# Edits at the interface of a minibinder and a LuxR-family regulator

The target is a putative LuxR-family regulator from Streptomyces, possibly a single domain of it, and the starting design is a 91-residue minibinder with four helices.

Target: MLAAEMHCARGDIAYARAWLDLVPDTLTHPLAARTRLALRYQSGRAEEALNSARHDARQARKNGQLADVERLLLRILSLAALQDQPQTIQQTLEELETLHEEAATPTTYEALLLARGIAHRNTDSALTAHRLISRRGDVHLSIAASMCLADLADTPRTWLTEAMRNAQRLGLGGPFRTVVTRVTQRRDIPVPRFRQAHQTLSEPDIALVRMVSDGATNRQIAAQLACSHKTVEQRLTRLFRRTGTGSRTELAASWMNGTLTRPGKVSDPSSPVPPDDR

Starting design: MDKFQAADYHKDIARLAAFILAYQAKENGVSPSEAVAELEEKAKRNPLGEKVKRLLRAIERLGVVDENGDIRMTEEQLRELERVVAELLRS

Modelled complex:
């Protein structure tokens, strides 16, 4: 578990760098700037990262590259808020205001509203941003808006639950839960528990699902695994319970269509957080 | 460790990859398929070049970059590419 988490973190950094190496270092496109910001911020050079990203945003606007600049500025403002840099927050908000005046797109408006919610702790502005983002169907930005509302609103658990539900739909894992923990600590509320079904299958369980999907009988599975028919039946019953499926046919269908690795259909329509007394 | 960082990171990689493909196609005046081949060759020197190649092939397959080198990515295609990135980084 710890090794897998370390590998994922290292893989993310090296992979982003592999992409950036394919283009000139002087390329100032807002997507490259946002990627550079993430890399520099993760390396622990937060102030340098924010200053460089603000420079890149100004260069992109000077070059007429307005697309995605609002997402870069929103990221800068969010990180500046976490770093308690009020001058950077205010300056970045002003840059977002002028960008929206210039570009006047739905996405510049949404970013400005969310930035106002963060900068001024304005719940109504964040609520409006969340509604517009959700209507447009941007699930990733909707998570950000929900997390902002969890920090601001009188009903933090409602917004946390929505953010966690959407994060689970996207397959987001441990790093997102760390962010949830920080918000719950700030608001002095319990951390919601939320099962991640697609990451609960062990390698033996995946092997079992594959054999079922290939049409293997319990007898054939027992022979392959060198265990009794009763043992196979018990394992399948446990697997049905864990995956929310009721039959071999349903299990196989869920595996083949990707639903099994994430119990989204079982979670989405009636989405109870699994009960946990803790 | 930022509340937006994990969710946006895979999305940012997918969008950056599409941009780099479009940039390569326009810079060299070639089709997206030719640009994929050029980028795959450049990526061979990197230990992660195979993962770069796999994402380039997914972008090509989805038709996210058109023959003019313009990006035409829907939100659903972006979500699919984010799943591809997540899977590549788990392996």
């Amino acid at each position: 578990m710890l090794a897998a988490e370390m590998h994922c973190a290292r893989g993310d950094i090296a992979y982003a760098r592999a992409w950036l190496d394919l283009v000139p270092d002087t390329l100032t496109h807002p997507l490259a700037a946002r990627t550079r910001l993430a890399l520099r911020y993760q390396s622990g050079r937060a102030e340098e990262a924010l200053n460089s990203a603000r420079h890149d945003a100004r260069q992109a606007r000077k070059n007429g590259q307005l697309a995605d600049v609002e997402r870069l500025l929103l990221r800068i403002l969010s990180l500046a808020a976490l770093q308690d840099q009020p001058q950077t927050i205010q300056q970045t908000l002003e840059e977002l205001e002028t960008l929206h005046e210039e570009a006047a797109t739905p996405t510049t408006y949404e970013a400005l509203l969310l930035a106002r919610g963060i900068a001024h702790r304005n719940t109504d502005s964040a609520l409006t941003a969340h509604r517009l983002i959700s209507r447009r169907g941007d699930v990733h930005l909707s998570i950000a808006a929900s997390m902002c509302l969890a920090d601001l609103a009188d009903t933090p658990r409602t917004w946390l639950t929505e953010a966690m539900r959407n994060a689970q739909r996207l397959g987001l894992g441990g790093p997102f839960r760390t962010v949830v923990t920080r918000v719950t600590q700030r608001r002095d509320i319990p951390v919601p528990r939320f099962r991640q079904a697609h990451q609960t299958l062990s390698e033996p369980d995946i092997a079992l699902v594959r054999m079922v999907s290939d049409g293997a009988t319990n007898r054939q599975i027992a022979a392959q695994l060198a265990c009794s028919h009763k043992t196979v039946e018990q394992r399948l019953t446990r697997l049905f319970r864990r995956t929310g499926t009721g039959s071999r046919t349903e299990l196989a269908a869920s595996w083949m269509n990707g639903t099994l690795t994430r119990p989204g259909k079982v979670s989405d329509p009636s989405s109870p957080v699994p009960p946990d007394d803790r | 460790m930022d509340k937006f960082q994990a969710a946006d990171y895979h999305k940012d990689i997918a969008r950056l990859a599409a941009f780099i493909l479009a940039y390569q196609a326009k810079e060299n005046g070639v089709s997206p398929s030719e640009a994929v081949a050029e980028l795959e060759e450049k990526a061979k020197r990197n230990p992660l070049g195979e993962k770069v190649k796999r994402l380039l092939r997914a972008i090509e397959r989805l038709g996210v970059v058109d023959e003019n080198g313009d990006i035409r990515m829907t939100e659903e295609q972006l979500r699919e590419l984010e799943r591809v990135v997540a899977e590549l980084l788990r392996s």

Binder helix 1 makes most of the contacts. Its Asp8 and Asp12 pair with target arginines, while its Leu16, Phe19, Ile20 and Tyr23 cover a largely nonpolar surface. Helix 3 rests against target Tyr15 and Trp19, and helices 2 and 4 add a few contacts.

All structures and binding effects here are model predictions, and experiments might show otherwise. Each trial edits the binder and is compared with the best design so far.

## Helix 1 and the helices beside it

Trial 1 makes M1F, Y9R and L55I. Met1 has no stable partner, Tyr9 contacts target Ala16 and hydrogen-bonds to the backbone of target Asp12, and Leu55 touches target Trp19. The variant scores below the start. Arg9 forms a salt bridge with target Asp12, but the binder shifts and helix 3 loses its hydrogen bond to target Tyr15. Removing the ring at position 9 may contribute.

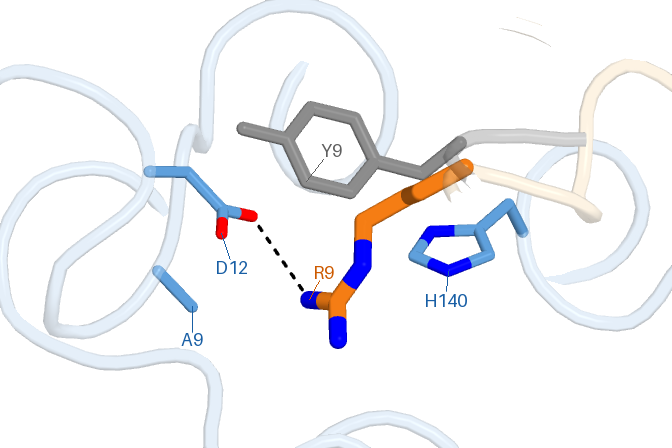
Y9R near target Asp12 and His140, with the old side chain gray, the new one orange and target residues blue. In every panel, a dashed line is a polar contact in that particular model; the text follows the consensus of the predictions, so the two can differ.

Trial 2 combines D12E and E82D. Binder Asp12 pairs with target Arg34 and Arg75, and Glu82 hydrogen-bonds to target His140. The pair scores about level with the start. Glu12 keeps both salt bridges, whereas the shorter Asp82 loses His140, suggesting that this contact is dispensable.

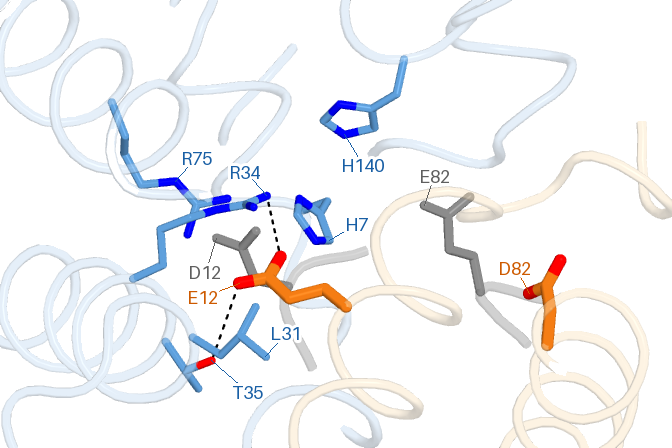
D12E and E82D with target Arg34, Arg75 and His140.

In trial 3, L16I alters a leucine set among target Leu20, Leu31, Ala32 and Thr35, and L56W alters one touching target Trp19. The combination is computed to be strongly unfavorable. The binder adopts a different pose, with Ile16 against target Met1 and Leu31, and Trp56 against target Leu22. Either isoleucine's branching or tryptophan's bulk could spoil the original fit.

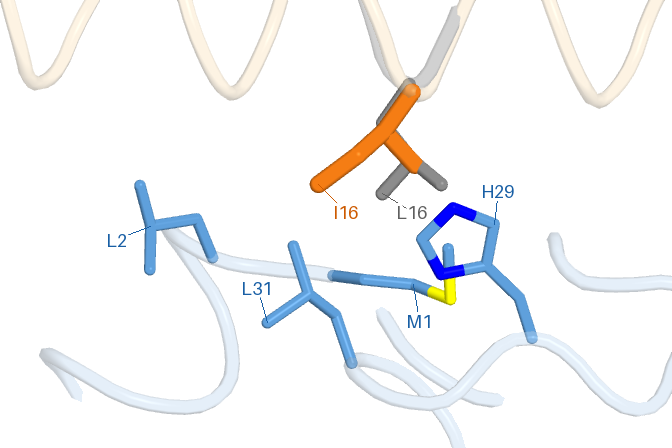
L16I near target Met1, Leu2, His29 and Leu31.

Trial 4 brings Q5P, L39E and R79M. Gln5 grazes target Ala38 and Tyr41, Leu39 contacts target Leu22, and Arg79 brushes target Gly137. This design scores far below the start and cannot be placed reliably. Proline may disturb helix 1, or glutamate may suit a nonpolar contact poorly.

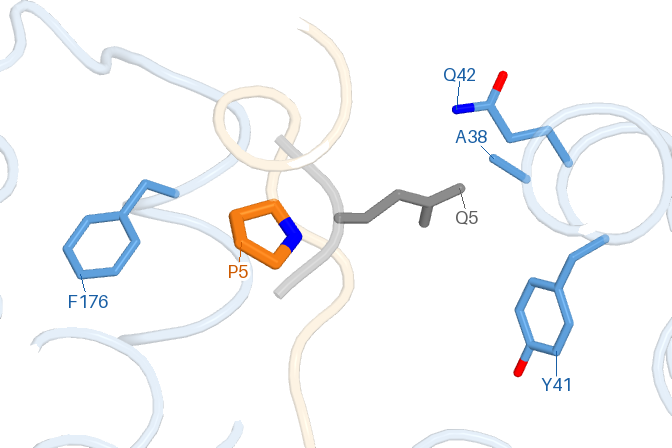
Q5P overlaid on the earlier pose, near target Ala38, Tyr41 and Gln42.

Trial 5 tests D2E, D8E and L39I. Asp2 lightly contacts target Leu82, Val179 and Arg182, Asp8 pairs with target Arg71 and Arg75, and Leu39 meets target Leu22. The set is computed to be unfavorable. Glu2 has no stable partner, Glu8 keeps only Arg75, and Ile39 retains Leu22. The binder shifts and loses packing on target Val23 and Tyr15, which may explain the decline.

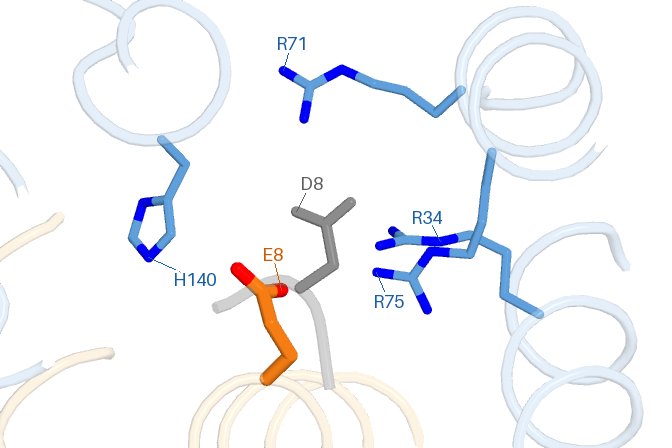
D8E beside target Arg34, Arg71 and Arg75.

Trial 6 pairs M1E, at a residue without lasting contacts, with L55W, at a leucine against target Trp19. The result scores far below the start. Trp55 still meets Trp19, but helix 1 moves, and binder Asp12 loses target Arg34. The larger ring plausibly forces this displacement.

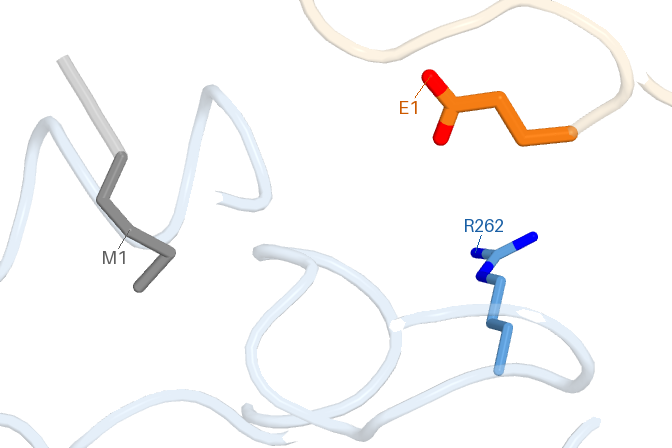
M1E near target Arg262.

Trial 7 makes D12Y, R15E and L16S. Binder Asp12 pairs with two target arginines, Arg15 pairs with target Asp68, and Leu16 fills the patch around target Leu31. Together they are computed to be strongly unfavorable, and no dependable pose emerges. Removing salt bridges and nonpolar packing at once is the likely cause.

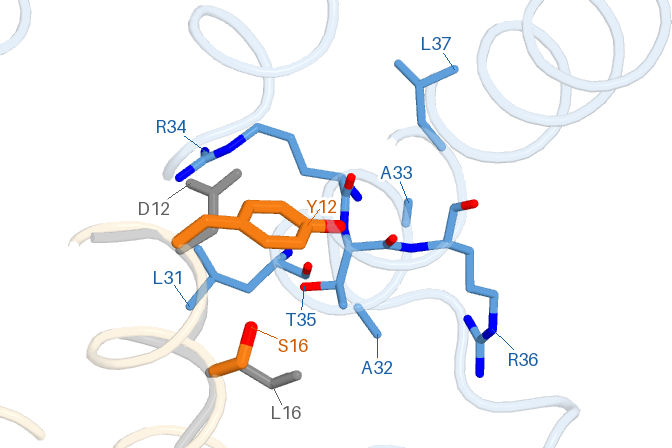
L16S and D12Y overlaid on the earlier pose, near target Leu31, Arg34 and Thr35.

Trial 8 introduces F4Y, E75D and R79Q. Phe4 lies against target Ser78 and Ala144, Glu75 has no regular partner, and Arg79 skims target Gly137. The variant scores on a par with the start. In a shifted pose, Tyr4 only brushes target Phe176, and the other two make no lasting contact. The contacts do not explain why this costs so little.

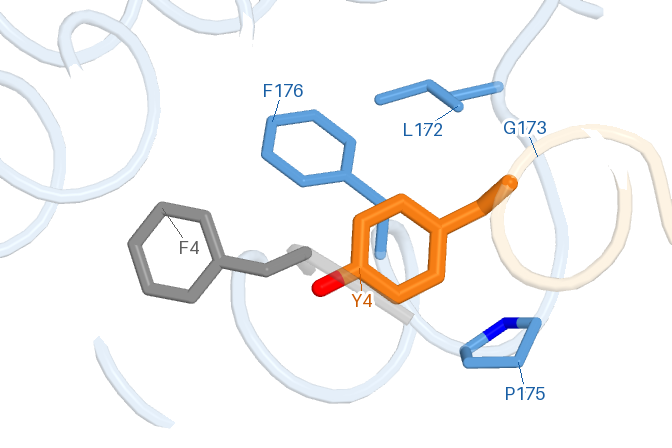
F4Y near target Leu172, Pro175 and Phe176.

Trial 9 combines D2E with A17L. Asp2 is at the edge of the interface near target Arg182, and Ala17 sits against target Trp19. The pair scores far below the start. Neither new residue holds a contact, and binder Ile20, Tyr23 and Leu39 each lose one. Leucine may be too large for the space beside Trp19.

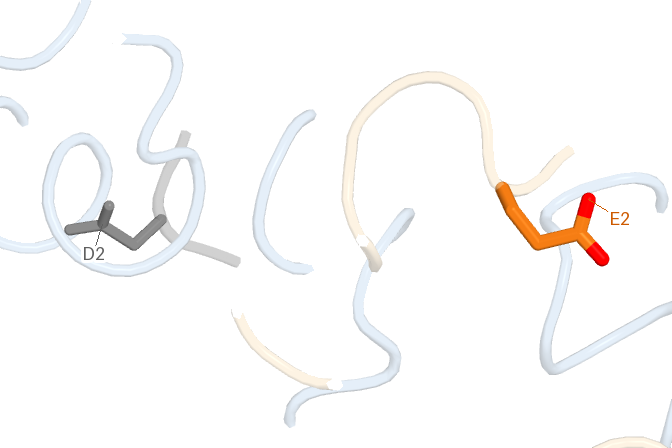
D2E, with no target residue close enough to draw.

Trial 10 makes Y9F and L48Q. Tyr9 contacts target Asp12 and Ala16, with a hydrogen bond to the former's backbone, and Leu48 touches target Ala14 and Tyr15. The design scores far above the start, and both edits are carried forward. Phe9 keeps the packing without the hydrogen bond, and Gln48 additionally reaches target Ala18. The binder shifts, bringing its Met1 onto target Pro175 and its Asp2 onto target Arg75 and Ser78. This closer seating may explain the gain, though neither edit is isolated.

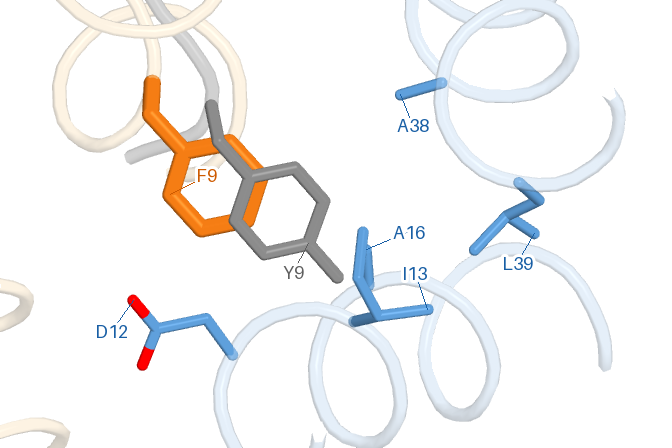
Y9F beside target Asp12, Ile13 and Ala16.

## The N-terminal end and outlying positions

Trial 11 tests Q5T, D70N and R83E. Gln5 now rests against target Ala38 and Arg75, while Asp70 and Arg83 have no stable partners. The set is computed to be strongly unfavorable. Thr5 only grazes Arg75, and binder Met1 and Asp2 lose contacts as the pose shifts. The two edits away from the target may act indirectly.

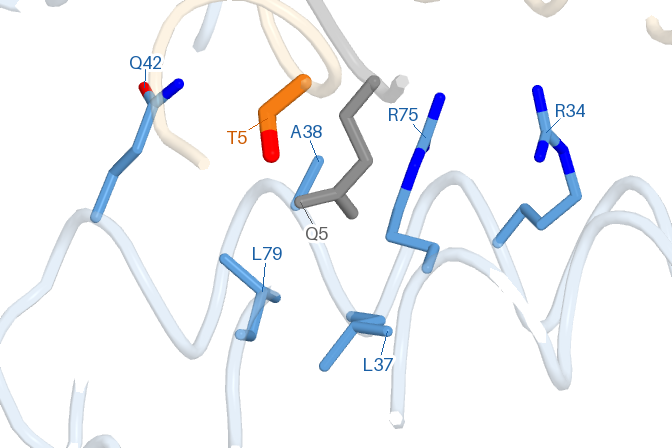
Q5T near target Ala38, Gln42 and Arg75.

Trial 12 makes K3P, Q5T and H10N. Lys3 hydrogen-bonds to target Ser78 and touches target Ala144, Met147 and Cys148. Gln5 meets target Ala38 and Arg75, and His10 meets target Leu172. The variant scores above the best design so far, and all three edits are kept. Pro3 retains Ala144, Thr5 and Asn10 make only light contacts, and binder Met1 and Phe9 gain target Gln42 and Ile13, respectively. Proline may help by suiting the first turn of a helix. Q5T alone evidently does not dictate the previous trial's decline.

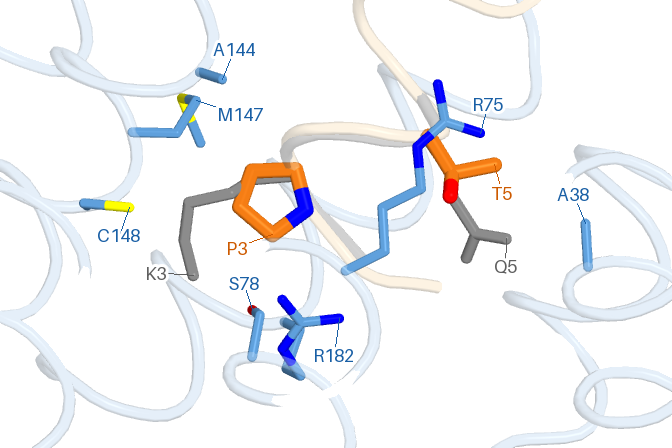
K3P and Q5T near target Ala38, Arg75, Ser78 and Ala144.

## The flanks of helix 1 and the supporting contacts

Trial 13 pairs F9H with R79K. Phe9 contacts target Asp12, Ile13 and Pro175, and Arg79 has no lasting partner. The pair is computed to be roughly neutral and is not adopted. His9 loses Ile13 but hydrogen-bonds to the backbone of target Asp12, perhaps an even exchange.

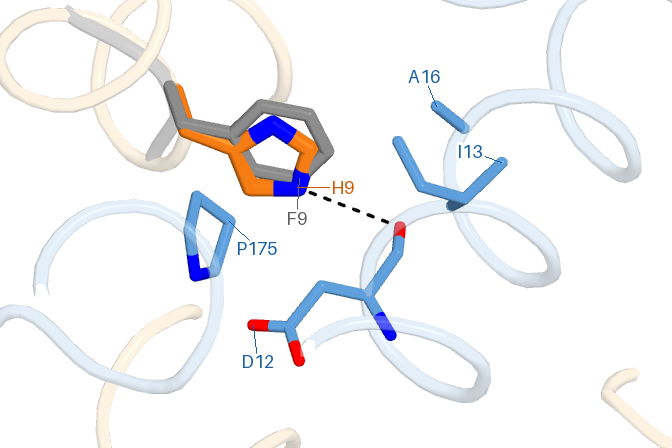
F9H beside target Asp12, Ile13 and Pro175.

Trial 14 introduces Q48I and E82N. Gln48 touches target Ala14, Tyr15 and Ala18, and Glu82 hydrogen-bonds to target His140. The variant scores about the same as the best design so far, which stands. Ile48 keeps Ala14 and Tyr15, while Asn82 only skims His140 and target Leu170. Neither original polar group appears essential.

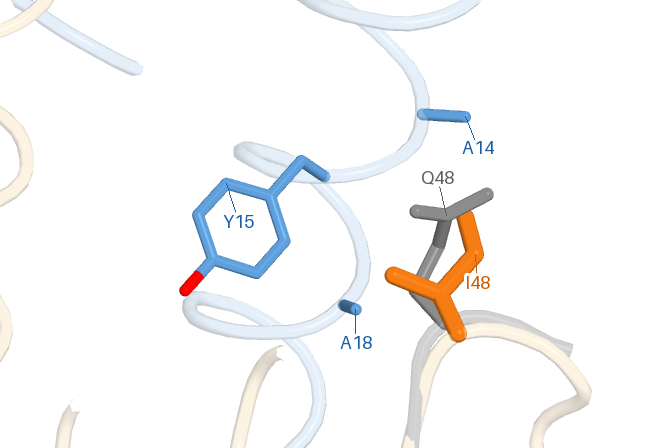
Q48I beside target Ala14, Tyr15 and Ala18.

In trial 15, A6N alters a residue against target Pro175, and L88V one that brushes target Tyr15. The edits are computed to be strongly unfavorable. Val88 contacts Tyr15 more firmly, but Asn6 only grazes Pro175 and nearby residues, and binder Met1 and Asp2 lose contacts. A larger, polar residue at position 6 may unseat the N-terminus.

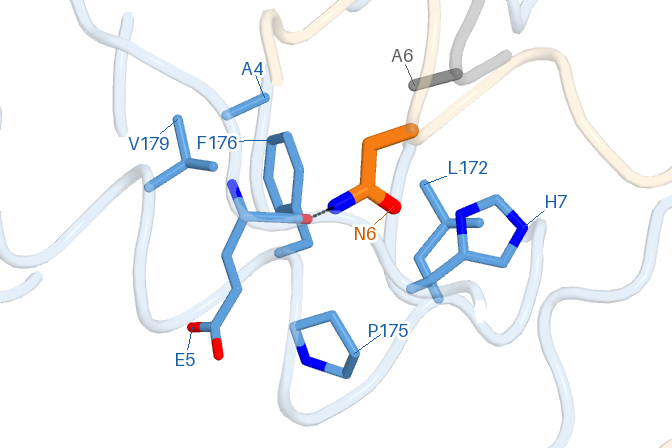
A6N near target Leu172, Pro175 and Phe176.

Trial 16 makes D8K and N46D. Asp8 pairs with target Arg71 and Arg75, and Asn46 touches target Ala18. The design scores level with the best design so far and does not replace it. Lys8 touches target His140 but lies near the like-charged Arg71, while Asp46 gains a salt bridge with target Arg17. That bridge may offset the lost ones, or Asp8 may matter less than its contacts suggest.

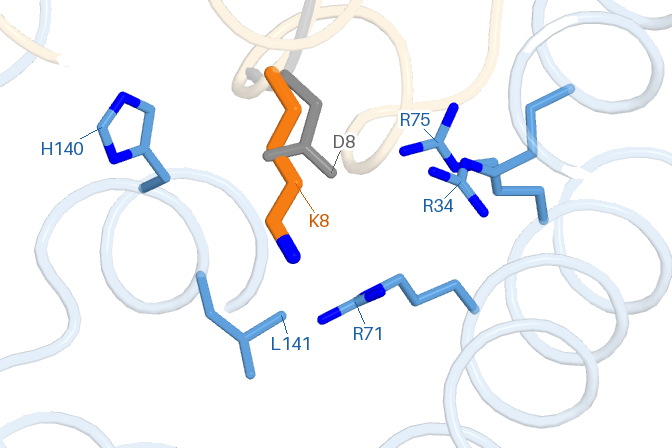
D8K beside target Arg71, Arg75 and His140.

## What the predictions favor

The best design overall comes from trial 12 and carries K3P, Q5T, Y9F, H10N and L48Q. It scores far above the start, with a confidently predicted interface.

Final design: MDPFTAADFNKDIARLAAFILAYQAKENGVSPSEAVAELEEKAKRNPQGEKVKRLLRAIERLGVVDENGDIRMTEEQLRELERVVAELLRS

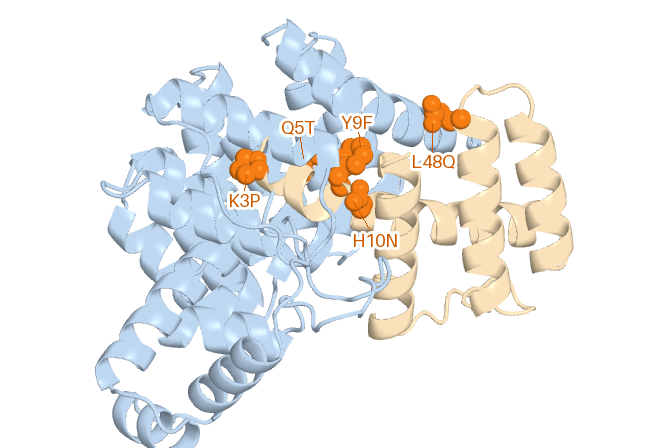
The final complex, with the target pale blue, the binder pale orange and the side chains that differ from the start as orange spheres.

The predictions favor a closely seated helix 1, although grouped edits leave individual contributions uncertain. Binder Phe4 nestles among target Leu74, Leu114, Ile118 and Leu141, and Met1, Asp2 and Pro3 hold the adjoining edge. Position 9 suits phenylalanine or histidine, and position 12 an acid facing target Arg34 and Arg75. Leu16, Phe19, Ile20 and Tyr23 cover the largely nonpolar stretch from target Trp19 to Thr35. Small alanines fit at positions 6 and 17, against target Pro175 and Trp19.

On helix 3, the favored residues against target Trp19 are medium-sized and aliphatic, namely Val52, Leu55 and Leu56. Positions 48 and 82 are more tolerant, and even charge reversal at position 8 is accepted alongside N46D. The predictions argue against larger side chains at positions 6, 17, 55 and 56, replacing Leu16, proline at position 5, arginine at position 9, and glutamate at positions 2 and 39, each of which appears only in lower-scoring combinations.